Mutations in a minibinder against the ribosomal protein bS6

The target is the small ribosomal subunit protein bS6 from Tropheryma whipplei.

Target sequence: MLGSPLREYELLVSLGSEFEPEAESRVRSLFTPVEPEGVTVKHLDVLGIRKFAYEIKGRNDGVCVVVRFLANAGSIAEIGRQMRLTEDVIRTKLLRVGRK

Starting binder sequence: GLFLIIRINADKITDPEIKAVLEAILNAESDGEFLELAAKLLELAEDSDYVEIMMDSDYNGKPEAVKKGDTVYIYVDIEDLEYLKQ

Here is the predicted structure of the unmutated complex.
Amino acid sequence: MLGSPLREYELLVSLGSEFEPEAESRVRSLFTPVEPEGVTVKHLDVLGIRKFAYEIKGRNDGVCVVVRFLANAGSIAEIGRQMRLTEDVIRTKLLRVGRK
Amino acid sequence: GLFLIIRINADKITDPEIKAVLEAILNAESDGEFLELAAKLLELAEDSDYVEIMMDSDYNGKPEAVKKGDTVYIYVDIEDLEYLKQ
Repeated sequence: MLGSPLREYELLVSLGSEFEPEAESRVRSLFTPVEPEGVTVKHLDVLGIRKFAYEIKGRNDGVCVVVRFLANAGSIAEIGRQMRLTEDVIRTKLLRVGRK
Repeated sequence: GLFLIIRINADKITDPEIKAVLEAILNAESDGEFLELAAKLLELAEDSDYVEIMMDSDYNGKPEAVKKGDTVYIYVDIEDLEYLKQ
């Protein structure tokens, strides 16, 4: 079986604001289980606390982190599972980079 | 819950296996059949130029496939995918 090629993705994730001091490390830990599969974080940027357009899980804001990374599609599902397992994550949006 | 969204421009499909799986998804008769076909599509579509994979925690609907013009959107609960492997 040939492995799948890596593609570039952008993850926007919001954590509860109380996690701002640890936002980078907490978000990086979502990728640790998939690094053996070749997933590589290219860029991670903690944008700080941002207000949501609407209340989510009882919150009106969260600390927003943007990650650009290389992955195959199977690893995307596993990253999603990691986010589901943690209570830190209140909002997620992930898109493949460069698709129109 | 957290959903994967598989967005496919059906007019641009070049891989006949992907085309067949997509049509089977649109005609799936049970939730189990839908889930297994969606997982297969995700594996087949990793290299494709006409498939976009997204993830969105704001989706509040059910697992389903919806055709809008030339584009099909397939919504899969990530929790269901994890349990499929068990």

No binding was measured for any design here; the structures and the outcomes alike are computed by a structure prediction model.

Step 1. Three mutations are made together: valine in place of Glu46, tryptophan in place of Asp47 and asparagine in place of Ser57. In the parent, Glu46 on helix 2 hydrogen-bonds to the target's Ser4 and to the backbone of its Gly74. Asp47, next along the helix, lies against the target's Pro5, and its backbone bonds to the target's Arg7. Ser57, in a loop, holds the target's Thr92 through both backbone and side chain. The variant comes out behind in the prediction, and the parent stays. The model gives no reliable placement for the new residues, so their contacts cannot be read. Valine cannot replace the hydrogen bonds of Glu46, which may be part of the loss.

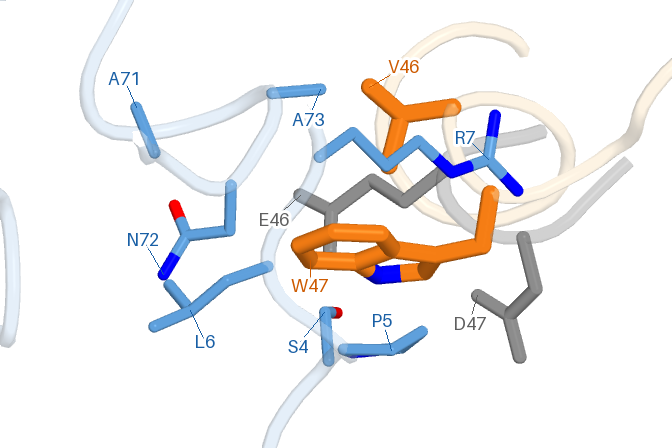
Binder mutations Glu46 to valine and Asp47 to tryptophan, laid onto the earlier design's pose, near target residues Ser4, Pro5, Arg7, Asn72 and Ala73; old side chains are gray, new ones orange and the target's residues blue. Here and below, any dashes link polar atoms that lie close in one sampled model; only those that persist from model to model count as bonds in the text.

Step 2. Four mutations follow: serine in place of Asp49, serine in place of Met55, threonine in place of Asp58 and phenylalanine in place of Leu81. Met55, on strand 2, covers the target's Ile76, Gly80, Met83 and Leu94. The loop residue Asp58 forms a salt bridge with the target's Arg91, and the backbone of Asp49 bonds to the target's Arg99. Leu81, on helix 3, has no lasting contact with the target. Predicted binding is weaker, and the parent is kept. The new side chains have no dependable pose. Serine is smaller and more polar than methionine, so a poorly filled greasy patch is one plausible cause among the four changes.

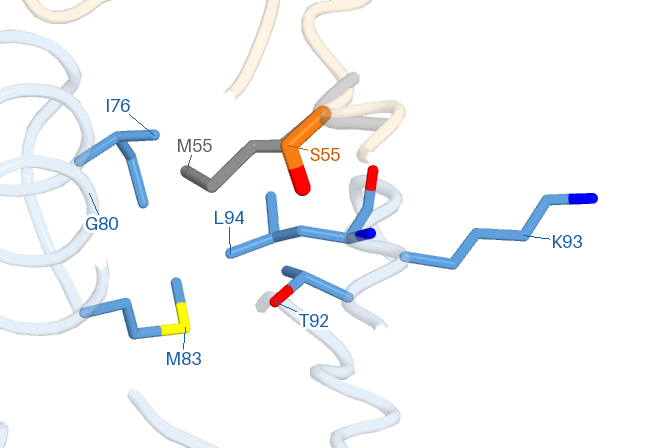
Binder mutation Met55 to serine, laid onto the earlier design's pose, near target residues Ile76, Gly80, Met83, Thr92, Lys93 and Leu94.

Step 3. A single mutation puts lysine in place of Leu2. This loop residue rests on the target's Gly80, Met83 and Thr92. The variant scores below the parent, which remains in place. Lys2 is not placed with confidence. Its positive charge probably suits this spot badly, since it replaces a greasy side chain and the target's Arg84 is close by.

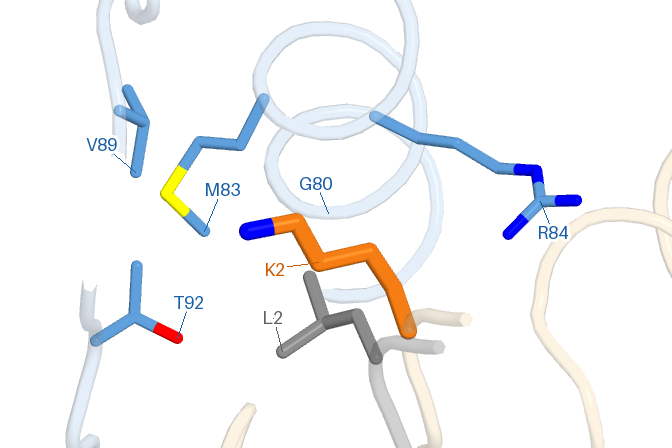
Binder mutation Leu2 to lysine, near target residues Gly80, Met83, Arg84, Val89 and Thr92.

Step 4. Isoleucine in place of Leu2 is combined with leucine in place of Ala10 and leucine in place of Met54. Leu2 has the contacts just described, Ala10 sits in a loop away from the target, and Met54, on strand 2, lies against the target's Leu95. The trio comes out ahead in the prediction and becomes the new parent. Ile2 now meets the target's Met83, Arg84 and Thr92, Leu54 keeps Leu95, and Leu10 still touches nothing consistently. Elsewhere Glu46 gains a hydrogen bond to the target's Asn72, while Asp47 loses Pro5. All three mutations keep or add greasy character, but the contacts do not show which one matters.

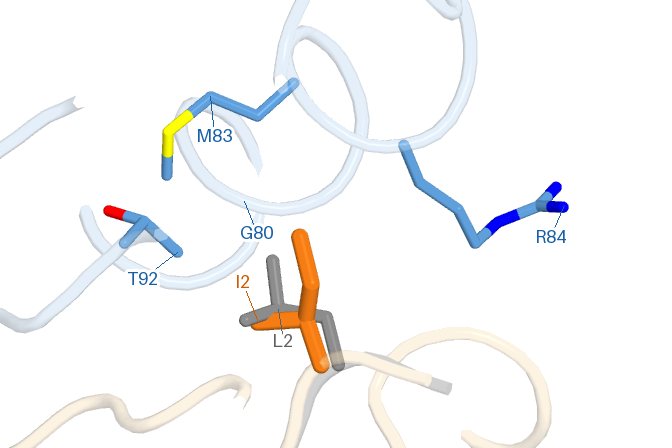
Binder mutation Leu2 to isoleucine, near target residues Gly80, Met83, Arg84 and Thr92.

Step 5. Here valine replaces Glu46, leucine replaces Ile53, serine replaces Asp58 and aspartate replaces Glu82. Glu46 hydrogen-bonds to the target's Ser4 and Asn72; Ile53, on strand 2, nestles against the target's Ala73 and Ile76. Asp58 pairs with the target's Arg91 and Lys93, and Glu82, on helix 3, with its Arg84. Predicted binding is far weaker, so the parent stands. No trustworthy pose emerges for the four new residues. Two of the mutations remove a negative charge that faces basic target residues or their surroundings, which may contribute, though nothing separates the four.

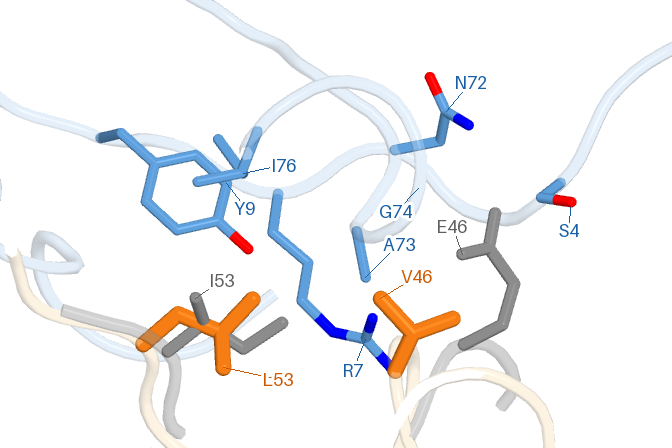
Binder mutations Glu46 to valine and Ile53 to leucine, laid onto the earlier design's pose, near target residues Ser4, Arg7, Asn72, Ala73, Gly74 and Ile76.

Step 6. Two strand 2 mutations come next: aspartate in place of Glu52 and valine in place of Met55. Glu52 forms a salt bridge with the target's Arg99, and Met55 covers Ile76, Gly80, Met83 and Leu94. The pair scores above the parent and takes its place. Asp52 now pairs with both Arg96 and Arg99 of the target. Val55 keeps Met83, Leu94 and the backbone pairing with Leu94, but gives up Ile76 and Gly80, and Glu46 loses its side-chain hydrogen bonds. The added charge pairing at Asp52 is the likelier source of the gain, though the two mutations are not tested apart.

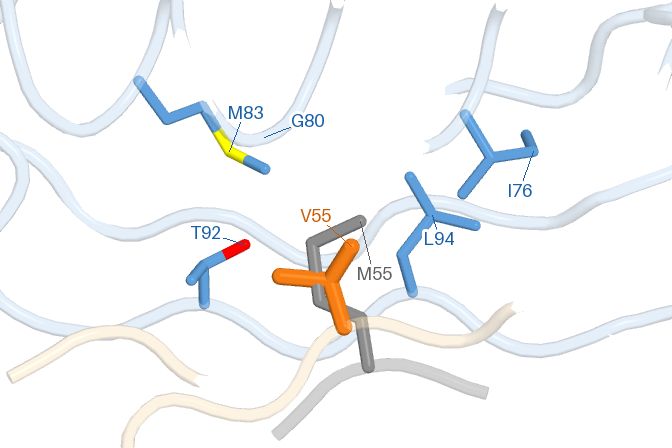
Binder mutation Met55 to valine, near target residues Ile76, Gly80, Met83, Thr92 and Leu94.

Step 7. Histidine in place of Asp49 is joined by glutamine in place of Asp52. The backbone of Asp49 bonds to the target's Arg7, and Asp52 holds Arg96 and Arg99 by salt bridges. The variant falls far behind in the prediction; the parent is retained. Neither new residue is confidently posed. Both mutations remove a negative charge beside a cluster of target arginines, which probably explains much of the drop.

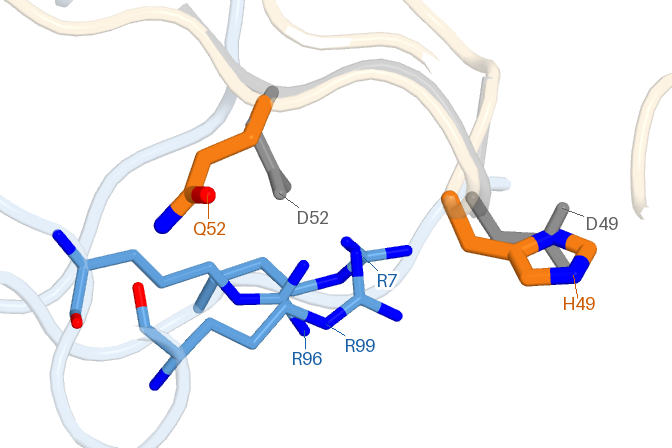
Binder mutations Asp49 to histidine and Asp52 to glutamine, laid onto the earlier design's pose, near target residues Arg7, Arg96 and Arg99.

Step 8. The mutations are methionine in place of Glu46, histidine in place of Ile53 and glutamine in place of Asp56. Glu46 now only grazes the target's Ala73 and Gly74, Ile53 sits against Ala73 and Ile76, and Asp56, on strand 2, makes slight contact with Thr92 and Lys93. This set scores far below the parent, which carries on. The model leaves the new side chains without a firm position. Histidine is more polar than isoleucine and may fit poorly beside Ala73 and Ile76, but the three effects cannot be divided.

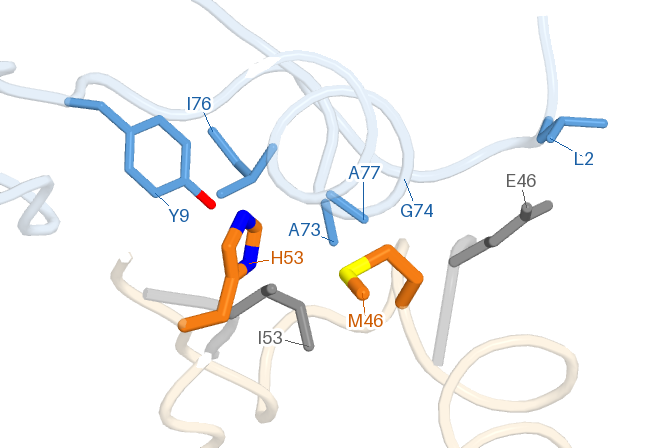
Binder mutations Glu46 to methionine and Ile53 to histidine, laid onto the earlier design's pose, near target residues Ala73, Gly74, Ile76 and Ala77.

Step 9. Alanine in place of Asp47 is tested alone. On helix 2, Asp47 lies against the target's Ser4. The prediction hardly moves, and the parent is kept. Ala47 has only a faint contact with Pro5, while the binder's Lys12 no longer sits close to the like-charged Arg99 of the target. The aspartate side chain seems to contribute little here.

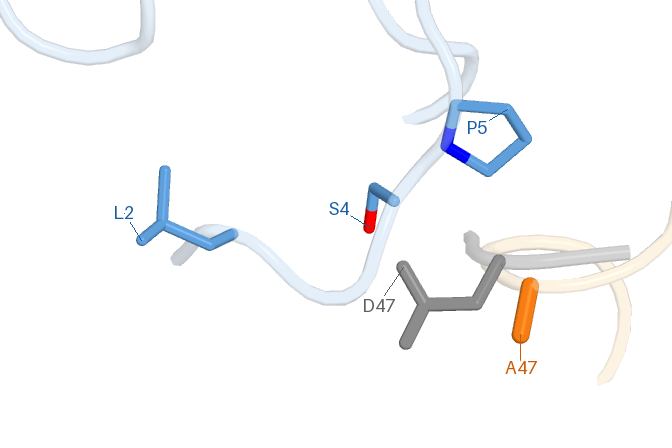
Binder mutation Asp47 to alanine, near target residues Leu2, Ser4 and Pro5.

Step 10. Another single mutation places glutamine in place of Asp58, the loop residue in a salt bridge with the target's Arg91. Predicted binding is weaker, and the parent stays. Gln58 still lies against Arg91 and hydrogen-bonds to the target's Tyr54, yet it carries no charge, so losing the salt bridge is the likely cost.

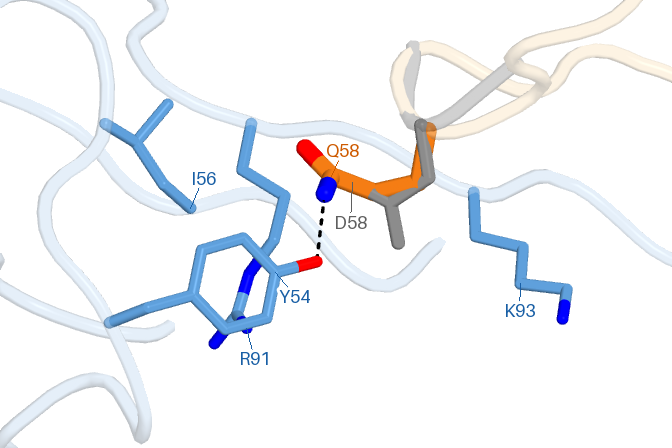
Binder mutation Asp58 to glutamine, near target residues Tyr54, Ile56, Arg91 and Lys93.

Step 11. Valine in place of Ile53, methionine in place of Val55 and leucine in place of Ile78 are made together. Ile53 touches the target's Ala73 and Ile76, Val55 touches Met83 and Leu94, and Ile78, on helix 3, touches Gly80, Arg81 and Arg84. The variant comes out ahead and becomes the parent. Met55 recovers Ile76 and Gly80, Val53 keeps Ile76, and Leu78 reaches Ala77, Gly80 and Arg84. Asp49 also gains a salt bridge with the target's Arg96, whereas Ile2 loses Met83. The longer Met55 probably fills the greasy patch better, but valine there also came with a gain in step 6, so the credit remains shared.

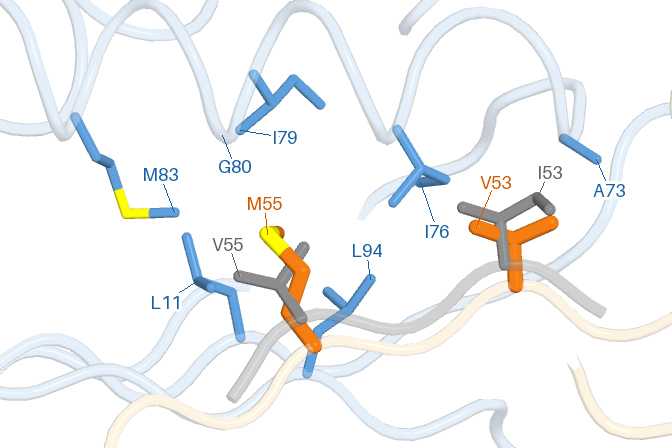
Binder mutations Ile53 to valine and Val55 to methionine, near target residues Ala73, Ile76, Gly80, Met83 and Leu94.

Step 12. Tyrosine in place of Leu4, lysine in place of the binder's Arg7 and aspartate in place of Glu82 form the next set. Leu4, on strand 1, touches the target's Ala77; the binder's Arg7, on the same strand, lightly meets Arg99 and Lys100; Glu82 forms a salt bridge with Arg84. Predicted binding is much weaker, and the parent remains. None of the three has a clear pose. Aspartate is shorter than glutamate and may reach Arg84 less well, though the other two mutations could matter as much.

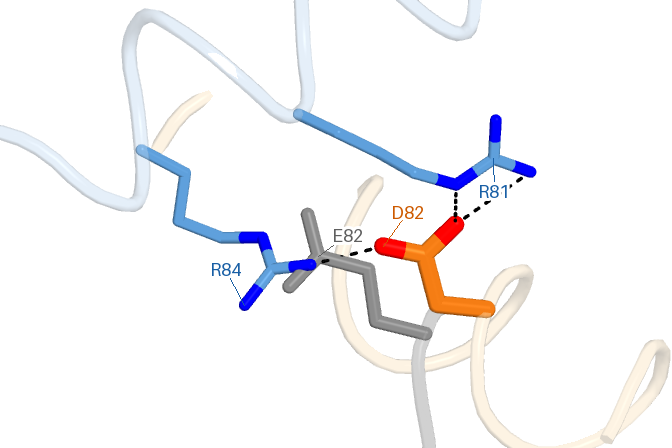
Binder mutation Glu82 to aspartate, near target residues Arg81 and Arg84.

Step 13. Four mutations are combined: asparagine in place of Ser48, isoleucine in place of Val53, threonine in place of Met55 and histidine in place of Asp56. The backbone of Ser48, in a loop, bonds to the target's Arg7. Val53 rests on Ile76, Met55 covers Ile76, Gly80, Met83 and Leu94, and Asp56 skims Thr92 and Lys93. The variant lands far behind, leaving the parent unchanged. The new contacts cannot be resolved. Threonine is smaller and more polar than methionine, a likely handicap on this greasy patch.

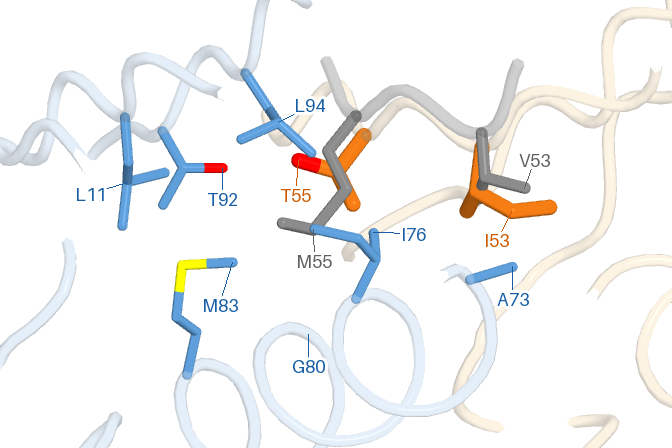
Binder mutations Val53 to isoleucine and Met55 to threonine, near target residues Ala73, Ile76, Gly80, Met83, Thr92 and Leu94.

Step 14. Glutamate in place of Tyr50 is the only mutation. Tyr50, in a loop, has a marginal contact with the target's Arg99. The variant scores above the parent and replaces it. Glu50 itself makes no lasting contact. Elsewhere, the binder's Arg7 hydrogen-bonds to the backbone of Lys100, and the backbone of Glu46 bonds to Ser4 and Asn72, while Asp49 loses a backbone bond to Arg96. A negative charge near the target's arginines may help at a distance, but the contacts do not prove it.

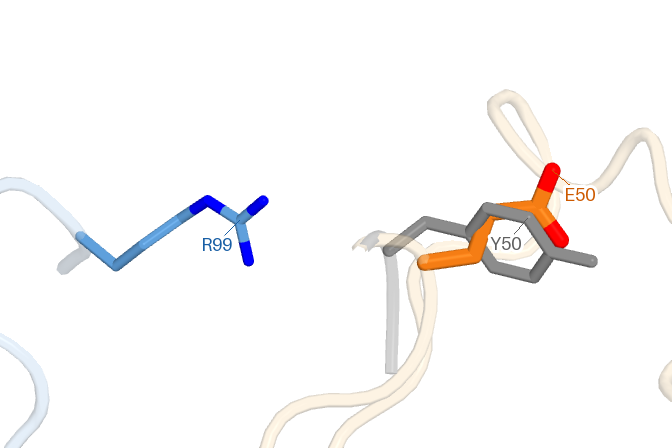
Binder mutation Tyr50 to glutamate, near target residue Arg99.

Step 15. Leucine in place of Ile13 is made alone, in a loop with no steady contact to the target. The outcome is level with the parent, which is kept. Leu13 makes no target contact either, and the two side chains are alike in size and greasiness.

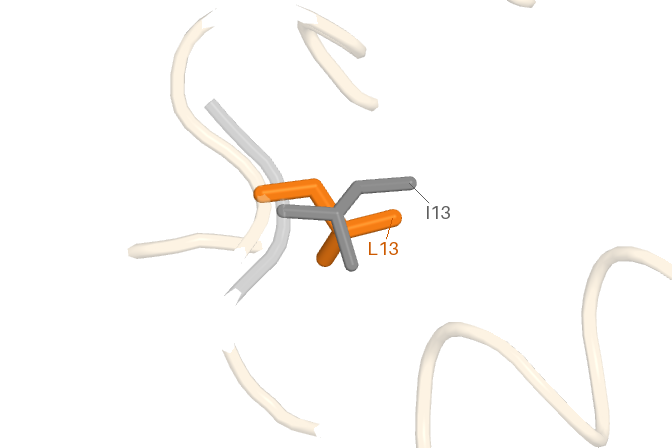
Binder mutation Ile13 to leucine, with no target residue close enough to be drawn.

Step 16. The same leucine in place of Ile13 returns with tyrosine in place of Leu42, alanine in place of Glu46 and isoleucine in place of Val51. Leu42, on helix 2, has no regular target contact; Glu46 lies against Gly74, with backbone bonds to Ser4 and Asn72; Val51, in a loop, just meets the target's Arg7. The set comes out ahead and becomes the parent. Tyr42 now lies on Gly74 and Ala77 and hydrogen-bonds to the backbone of the target's helix around Ala73 to Ala77. Ala46 keeps only the bond to Asn72, and Ile51 changes little. Since Leu13 alone had no visible effect, Tyr42, which can both pack and hydrogen-bond, is the likeliest contributor, though it is not isolated.

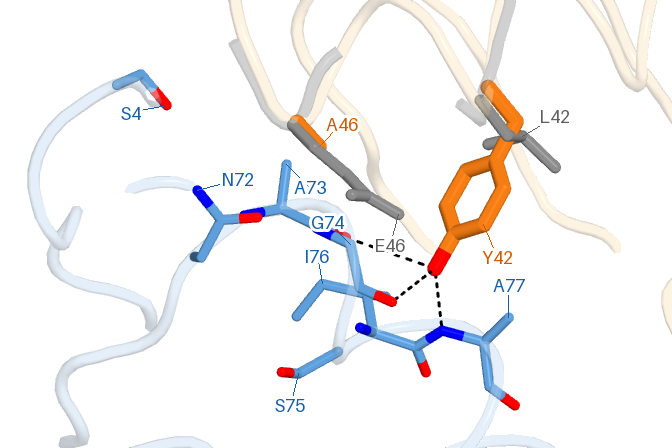
Binder mutations Leu42 to tyrosine and Glu46 to alanine, near target residues Ser4, Asn72, Ala73, Gly74, Ile76 and Ala77.

Step 17. Glutamate in place of Asp49, lysine in place of Leu78 and glycine in place of Glu82 are made together. Asp49 forms salt bridges with the target's Arg7, Arg96 and Arg99, Leu78 sits on Ala77 and Gly80, and Glu82 pairs with Arg84. Predicted binding is far weaker, and the parent stands. The replacements have no settled pose. Lysine brings positive charge towards a helix rich in arginine, and glycine removes a negative one, so charge is a probable factor.

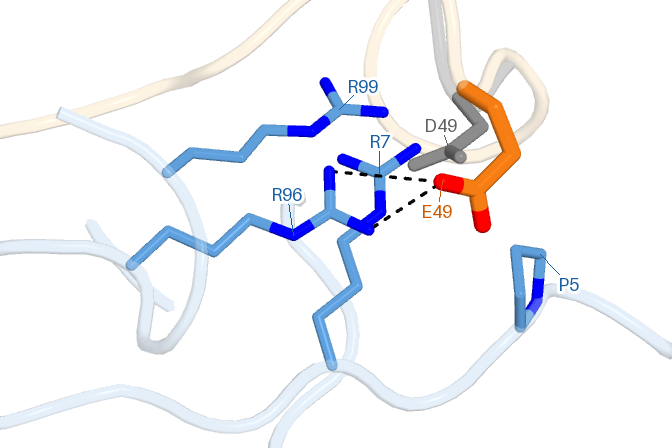
Binder mutation Asp49 to glutamate, near target residues Pro5, Arg7, Arg96 and Arg99.

The best design overall is the one from step 16, and it scores far above the start in the prediction.

Final binder sequence: GIFLIIRINLDKLTDPEIKAVLEAILNAESDGEFLELAAKLYELAADSDEIDVLMDSDYNGKPEAVKKGDTVYIYVDLEDLEYLKQ

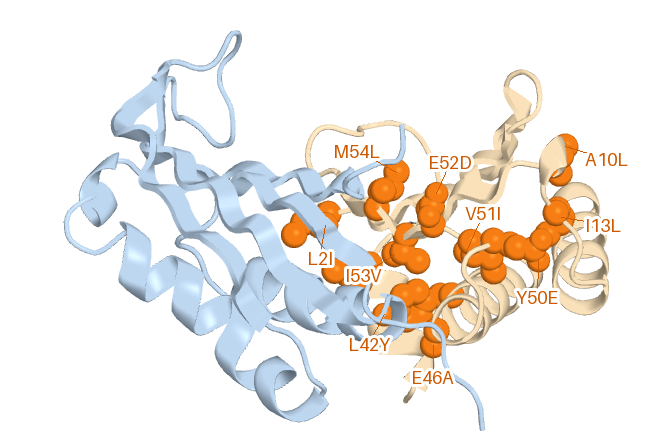
The whole final complex, with the target pale blue, the binder pale orange and the side chains that differ from the start shown as orange spheres.

The predictions favor a binder that meets this target with a greasy centre and a negatively charged rim. In the centre, position 55 calls for a greasy side chain: methionine and valine both appear in sets that gain, serine and threonine only in sets that lose. Position 53 accepts isoleucine or valine, and position 78 isoleucine or leucine. Position 2 suits leucine or isoleucine, and there lysine is unfavorable on its own. Tyrosine at position 42 looks useful against the target's helix, although it came with other mutations.

Around this centre, acidic residues answer the target's arginines. Asp58 is the best supported, because glutamine alone weakens the prediction. Asp49, Asp52, Glu79 and Glu82 also form salt bridges in the final model; changes at 49 and 82 occur only in sets that lose, and so does the loss of charge at 52, but none is tested alone. Glutamate is favored over tyrosine at position 50, for reasons the contacts leave open. Positions 13 and 47 tolerate the single changes tried, to leucine and alanine.

What the predictions advise against is added positive charge beside the target's arginines, loss of the acidic partners, and small polar side chains in the greasy centre.